Nanobody variants against a MoaD family protein

The target, a MoaD family protein from Halobacteria: MELELRYFAMIREAVGERTTTREFDSGTTVRDVLATLENDYPDLEGTLLADDGTIARSVTVLRNGTNVTHLERGATELADGDTLSITPPVTGG

The starting nanobody, numbered sequentially along its chain rather than by an antibody scheme: QVQLVESGGGLVQAGGSLRLSCAASGFTSSIYLMNWFRRAPGKEREFVAAILVEFDEAFYTDSVQGRFTISRDHAKNTVSLQMNSLRPEDTAVYYCAAGVSSGGKVYIYWGQGTRVTVSA

Predicted starting complex, target first:
Amino acid sequence: MELELRYFAMIREAVGERTTTREFDSGTTVRDVLATLENDYPDLEGTLLADDGTIARSVTVLRNGTNVTHLERGATELADGDTLSITPPVTGG
Amino acid sequence: QVQLVESGGGLVQAGGSLRLSCAASGFTSSIYLMNWFRRAPGKEREFVAAILVEFDEAFYTDSVQGRFTISRDHAKNTVSLQMNSLRPEDTAVYYCAAGVSSGGKVYIYWGQGTRVTVSA
Repeated sequence: MELELRYFAMIREAVGERTTTREFDSGTTVRDVLATLENDYPDLEGTLLADDGTIARSVTVLRNGTNVTHLERGATELADGDTLSITPPVTGG
Repeated sequence: QVQLVESGGGLVQAGGSLRLSCAASGFTSSIYLMNWFRRAPGKEREFVAAILVEFDEAFYTDSVQGRFTISRDHAKNTVSLQMNSLRPEDTAVYYCAAGVSSGGKVYIYWGQGTRVTVSA
């Protein structure tokens, strides 16, 4: 499946691009995508996920404009054509 | 000096509309997020709406979804909140806020607030 990933602020600086379009296996979760980004970009290593595998408190993830805290958080499954926005915290929900 | 200046507050009857504006000036670092928050009498400040600057991606607290619209005017460096179908529980001081990224850290700047009163 194909995802559009959008990067903001220091996350964008670490990636070096505003967006990337990437392919992932069916059943891929938000956590899997964040882990992949940490592996691919040295400046992101250890910054997107906490030690327990949860999304870091310093990061907000939106799936198609919805904060994943309103979904299954890191366990949120992604679908073909989804957009994932990865940004520093937005206050509130 | 960094400033956020809100305007457009006032008194309105339930079911009515108001449009708030926030002018940002003096920012030298990149603003990645512009927000509206509100504080009702005797309550803590709560999130209302936000817009992520790069893609104008907007999102809202559940109680205002479908009634409020946040938008940005790139030419005037302003953010607006169109508030429709207002209810007495929307009565609050509304604050503009800006999220700024600098040196790997995030900073939040606040405006002075504009009062909105919705009468039954």

The target site spans a strand surface carrying F8, L62 and T87, the nearby arginines R6, R12 and R18, and a tail running from P88 to G92. The binder's CDR2 covers the strands and arginines, while CDR1, CDR3 and the framework surround the tail. All structures and binding outcomes here are computed predictions, not laboratory measurements. Each step modifies the best design so far, called the parent.

1. Problem: Does the binder bind the target better with L33M and K105I? Solution: Yes, predicted binding is better. In CDR1, L33 rests against target V90, and the longer, more flexible methionine reaches target T87 as well. Binder N35 and F37 also settle against V90, and binder Y32 gains a hydrogen bond to the target's P88 backbone. In CDR3, K105 only grazes target M10, and isoleucine finds no lasting contact. Position 33 looks the likelier contributor, though this step cannot separate the changes. Both carry forward.

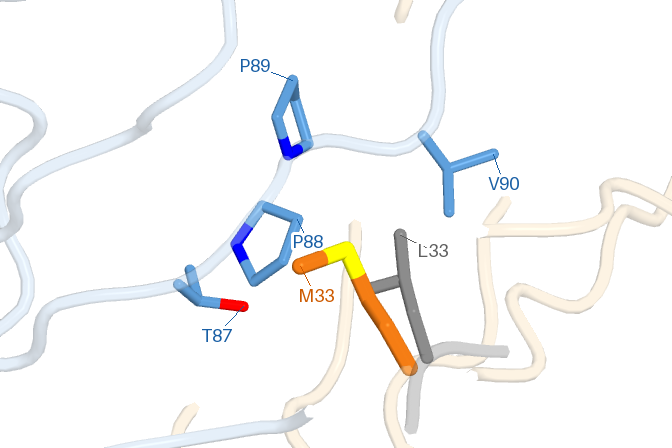
L33M beside target T87, P88, P89 and V90, with the old side chain gray, the new one orange and target residues blue. The close-ups each come from a single predicted structure, whose polar contacts are dashed; the text follows the consensus of the predictions, so the two can differ.

2. Problem: What's the binding outcome of E54D? Solution: A predicted improvement. This CDR2 residue keeps its salt bridges to target R12 and R18 but stops leaning on R18, which binder F55 now touches. Aspartate is one carbon shorter and may hold the same charge in place with less side-chain motion. D54 joins the parent.

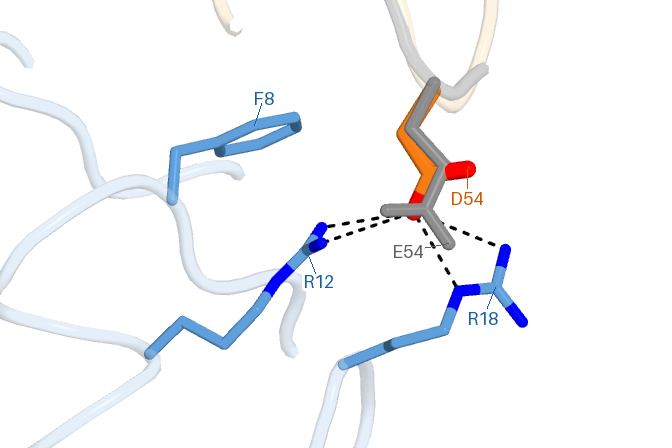
E54D with target F8, R12 and R18.

3. Problem: Can I order I108V without worrying about losing binding? Solution: Yes, binding is expected to improve. In CDR3, I108 merely brushes target T91, whereas the smaller valine sits against target V90. Binder R45 gains a hydrogen bond to the target's G92 backbone, although binder F55 leaves target R18. Less bulk may let the tail seat more closely. V108 is kept.

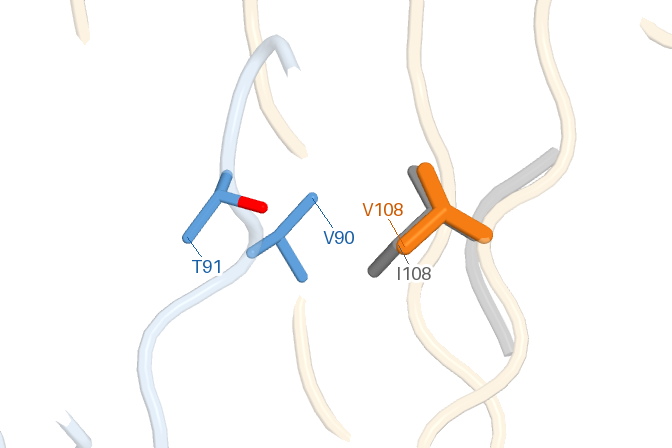
I108V beside target V90 and T91.

4. Problem: Does pairing N35G with V106N weaken or strengthen binding? Solution: It greatly weakens predicted binding. Glycine removes the CDR1 side chain that touches target V90, while asparagine in CDR3 still meets target P88 but offers that ring a polar partner. Despite new contacts elsewhere, binder Y32 and R45 lose their hydrogen bonds to the tail's backbone. Either change could be responsible, and neither is kept.

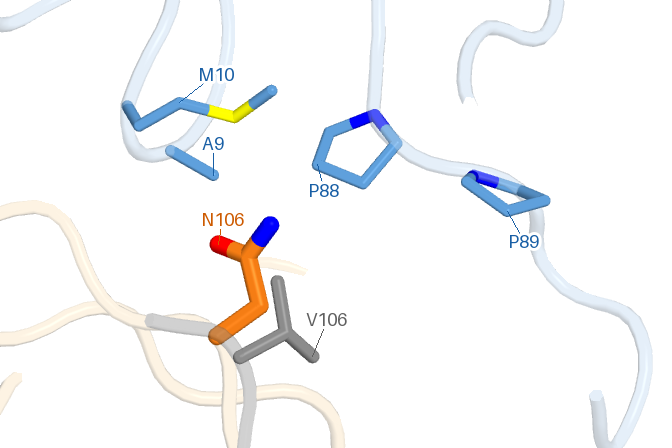
V106N with target A9, M10, P88 and P89.

5. Problem: Does D54Q leave binding intact? Solution: No, it severely impairs modelled binding. Neutral glutamine hydrogen-bonds to target R12 and lies against R18, but cannot form aspartate's salt bridges with them. These arginines appear to need a negative charge, and a merely polar partner falls short. The parent keeps D54.

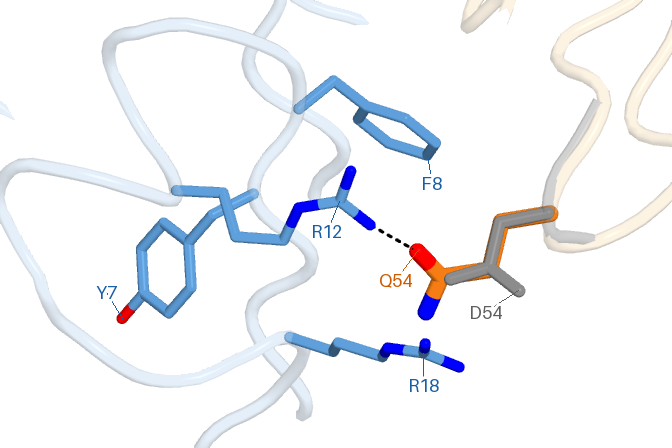
D54Q among target Y7, F8, R12 and R18.

6. Problem: Does the binder bind better with E57Y? Solution: No, it is predicted to bind far worse. In CDR2, E57 forms a salt bridge with target R6 and hydrogen bonds to target S85 and the G65 backbone. Tyrosine lies against target L62, G65 and S85 but makes none of those polar links, which suggests that covering this patch cannot replace matching its chemistry. E57 stays.

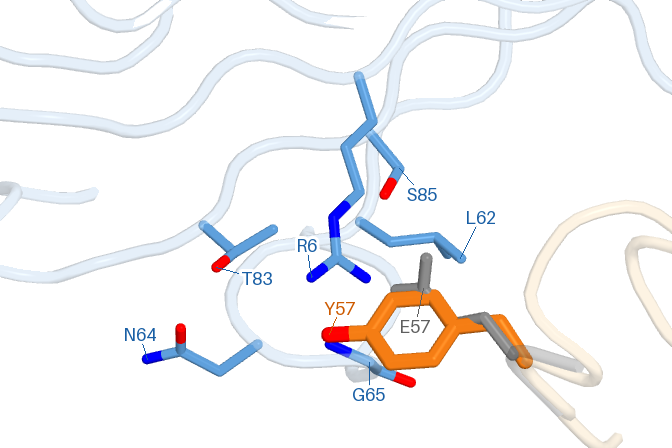
E57Y with target R6, L62, G65 and S85.

7. Problem: Can I order M33L without risking binding? Solution: No, binding is expected to drop sharply. Leucine retains target V90 but no longer reaches T87, and binder Y32 loses its hydrogen bond to the target's P88 backbone. This reverses part of step 1 in isolation, showing that methionine matters in the parent, probably because its unbranched chain spans T87 and V90. M33 stays.

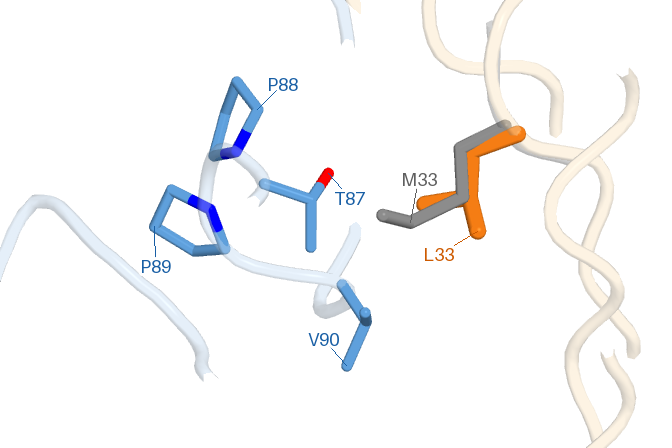
M33L beside target T87, P88, P89 and V90.

8. Problem: Do Y32K and S101E together weaken or strengthen binding? Solution: They weaken it greatly in the prediction. In the parent, Y32 of CDR1 touches target A9 and P88 and hydrogen-bonds to the P88 and P89 backbone. S101 of CDR3 touches target A9 and bonds to the M10 backbone. The variant cannot be placed reliably on the target, so its contacts are unknown and neither new charge can be singled out. The parent stands.

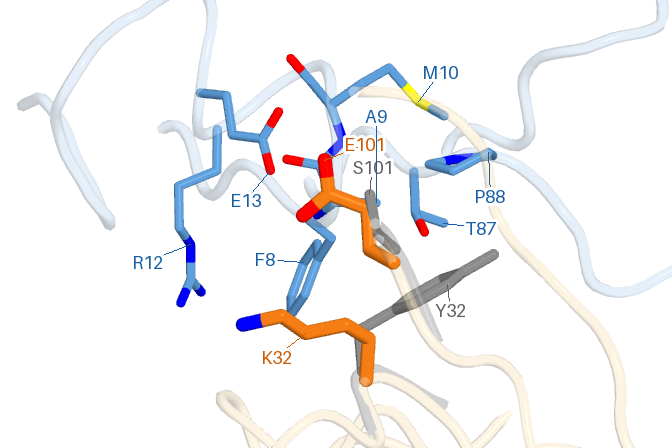
Y32K and S101E laid onto the parent's pose, near target A9, M10, E13 and P88.

9. Problem: Does L52V leave binding intact? Solution: No, computed binding is badly impaired. In CDR2, L52 lies across target F8 and T87, while the shorter valine reaches only F8. Binder S101 also loses its bond to the target's M10 backbone. Valine is still hydrophobic but probably leaves a gap. L52 remains.

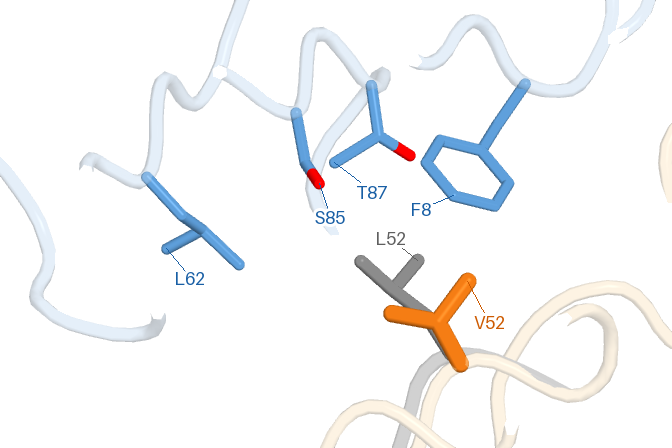
L52V with target F8, L62, S85 and T87.

10. Problem: Does the binder bind better with M33R? Solution: No, the prediction is far worse. Arginine keeps contact with target V90 and hydrogen-bonds to the backbone of P89, V90 and G92, but gives up T87. Binder R45 loses its own bond to G92. The new bonds may not repay the cost of burying a charge, and the change is dropped.

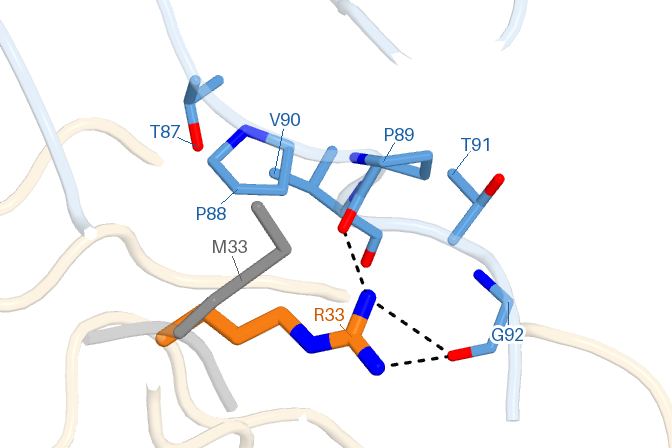
M33R along the target stretch from T87 to G92.

11. Problem: What's the binding outcome of L52F? Solution: A large predicted reduction. Phenylalanine keeps leucine's contacts with target F8 and T87 and adds L62 and S85. However, binder E57 loses target L62, binder F59 loses target T60, and binder Y32 loses its bond to the target's P89 backbone. The ring seems to crowd its neighbours out of place, so leucine stays.

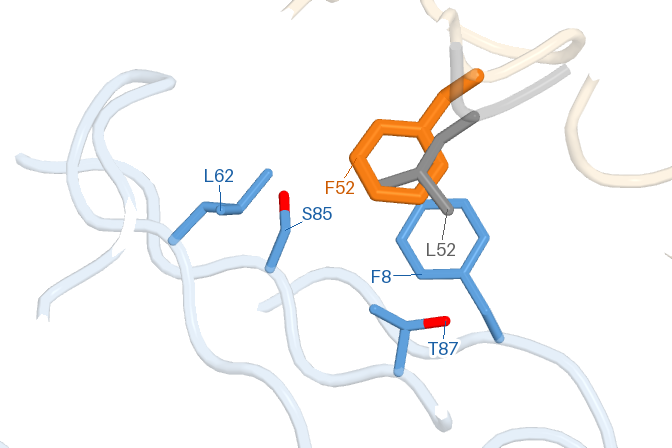
L52F among target F8, L62, S85 and T87.

12. Problem: Can I order F55A without worrying about losing binding? Solution: No, binding is expected to drop. The F55 ring in CDR2 covers target R6, F8 and T19, while alanine touches only F8. Binder R45's bond to target G92 also disappears. A methyl group probably covers too little of this surface. F55 is retained.

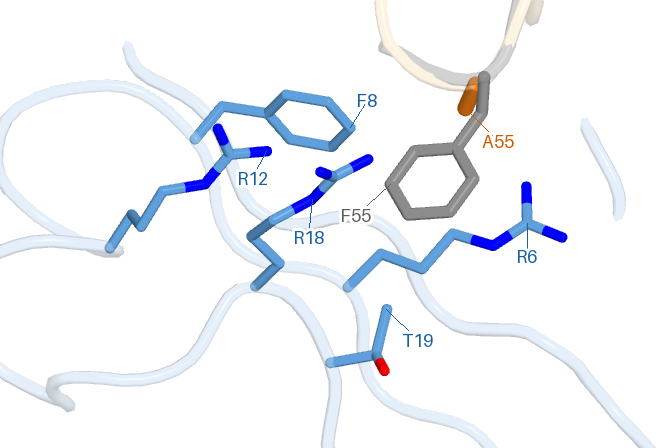
F55A with target R6, F8, R18 and T19.

13. Problem: Does combining F59E with I105F weaken or strengthen binding? Solution: It weakens modelled binding. In CDR2, F59 rests on target T60 and L62. Glutamate keeps L62 but trades T60 for a hydrogen bond to target N67. Binder position 105 only skims target M10 with either side chain. Losing the ring at 59 is a plausible cause, though it is not isolated here. Neither change is kept.

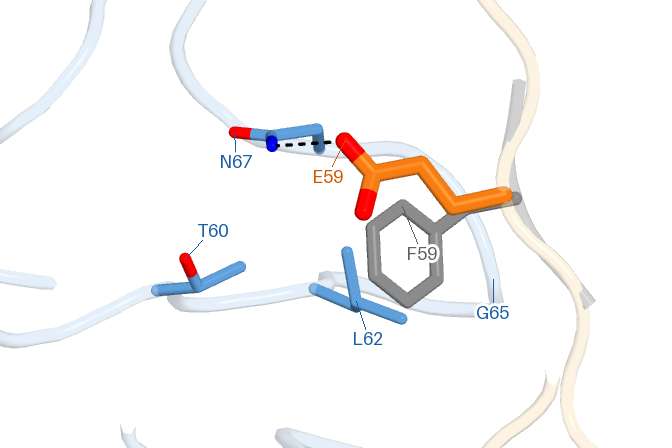
F59E beside target T60, L62, G65 and N67.

14. Problem: Do D54E and I105R leave binding intact? Solution: No, they impair predicted binding. Glutamate preserves the salt bridges to target R12 and R18, and arginine, like isoleucine, hardly meets target M10. The contacts do not explain the loss, although it agrees with the preference for aspartate in step 2. The parent is unchanged.

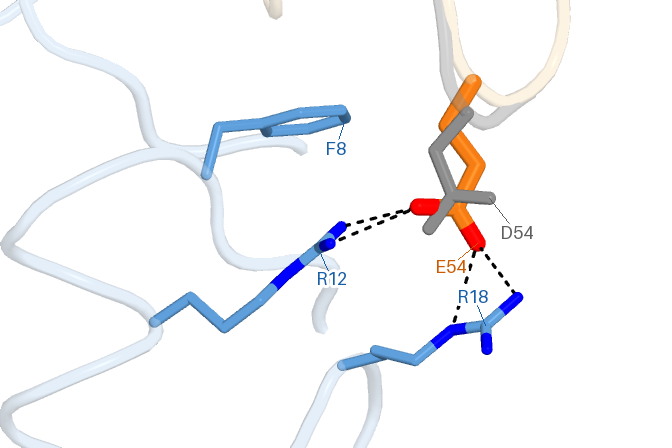
D54E with target F8, R12 and R18.

15. Problem: Does the binder bind better with D54E and A58T? Solution: No, computed binding is worse. Glutamate again pairs with target R12 and R18, now also leaning on R18, while CDR2 position 58 stays at the fringe of target G65. Binder Y32 loses its bond to the target's P89 backbone. The longer acid is again a suspect, but threonine may contribute. Both are discarded.

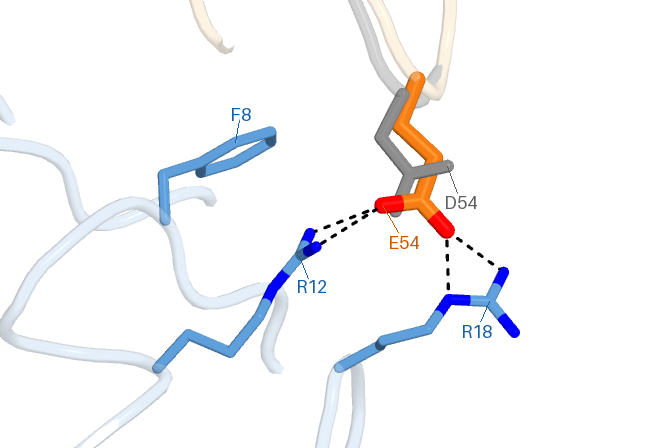
D54E facing target R12 and R18, with F8 nearby.

16. Problem: What's the binding outcome of F59L? Solution: A large reduction in predicted binding. Leucine holds target L62 but loses T60. Farther away, binder F37, R45 and F55 lose contact with target V90, G92 and T19, respectively. The broad ring may help set the angle of the whole binder in a way that leucine cannot. F59 stays.

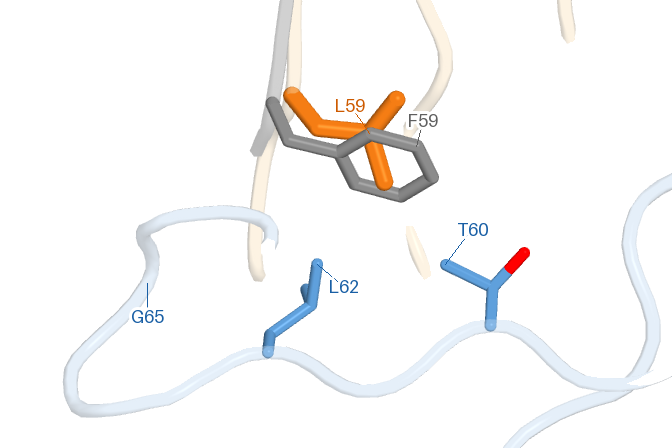
F59L near target T60, L62 and G65.

17. Problem: Can I order M33Q with I105K without risking binding? Solution: No, binding is expected to fall. Glutamine resembles methionine in length, yet keeps only target V90 and loses T87. Binder Y32 also loses its bond to the target's P89 backbone. Lysine at 105, like isoleucine, just grazes target M10. The result fits a preference for methionine at 33, without separating the changes. Neither carries forward.

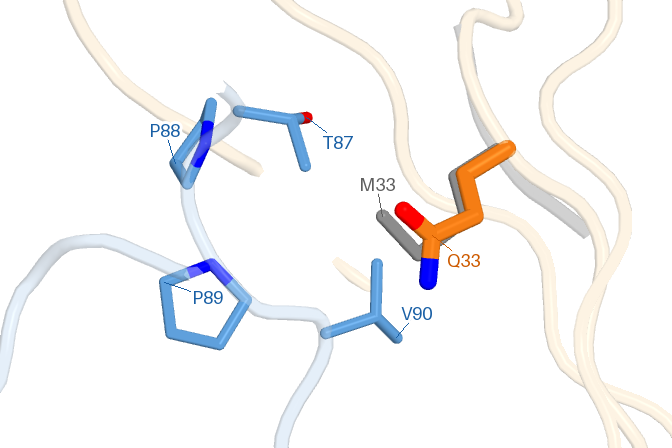
M33Q beside target T87, P88, P89 and V90.

18. Problem: Does L52I weaken or strengthen binding to the target? Solution: It greatly weakens modelled binding. Isoleucine matches leucine in size but, like valine, touches target F8 and misses T87. A new hydrogen bond from the binder's Y60 backbone to target H70 does not compensate. Where the side chain branches appears to matter, and L52 stays.

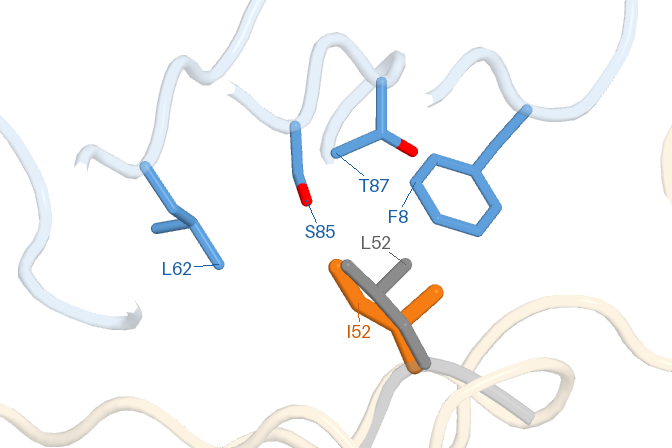
L52I with target F8, L62, S85 and T87.

The best design overall is the parent from step 3, carrying L33M, E54D, K105I and I108V. It has a confidently modelled interface and is predicted to bind far better than the start.

Its sequence: QVQLVESGGGLVQAGGSLRLSCAASGFTSSIYMMNWFRRAPGKEREFVAAILVDFDEAFYTDSVQGRFTISRDHAKNTVSLQMNSLRPEDTAVYYCAAGVSSGGIVYVYWGQGTRVTVSA

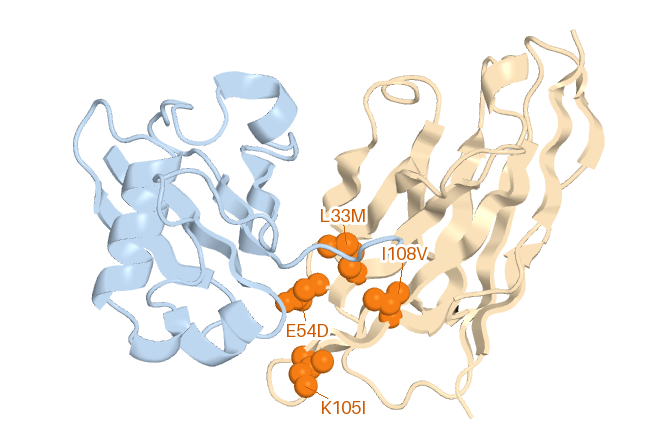
The final complex, with the target pale blue, the binder pale orange and side chains that differ from the start as orange spheres.

What does this target want from a binder? Around its tail, the predictions favor a close, mostly nonpolar fit: methionine at binder position 33 spanning target T87 and V90, and a compact valine at 108. Binder Y32, N35, S101 and V106 also line the interface, though they are changed only in pairs.

Opposite the target's arginines, the predictions favor acids, with aspartate at 54 for R12 and R18 and glutamate at 57 for R6. Over the strands they favor leucine at 52 and phenylalanine at 55 and 59. Binder position 105 makes little contact and shows no clear preference.

The predictions argue against neutralizing those acids, shrinking those rings, putting arginine at 33, or altering the size or branching of L52. Even swaps that look conservative, such as M33L and L52I, carry a large predicted cost.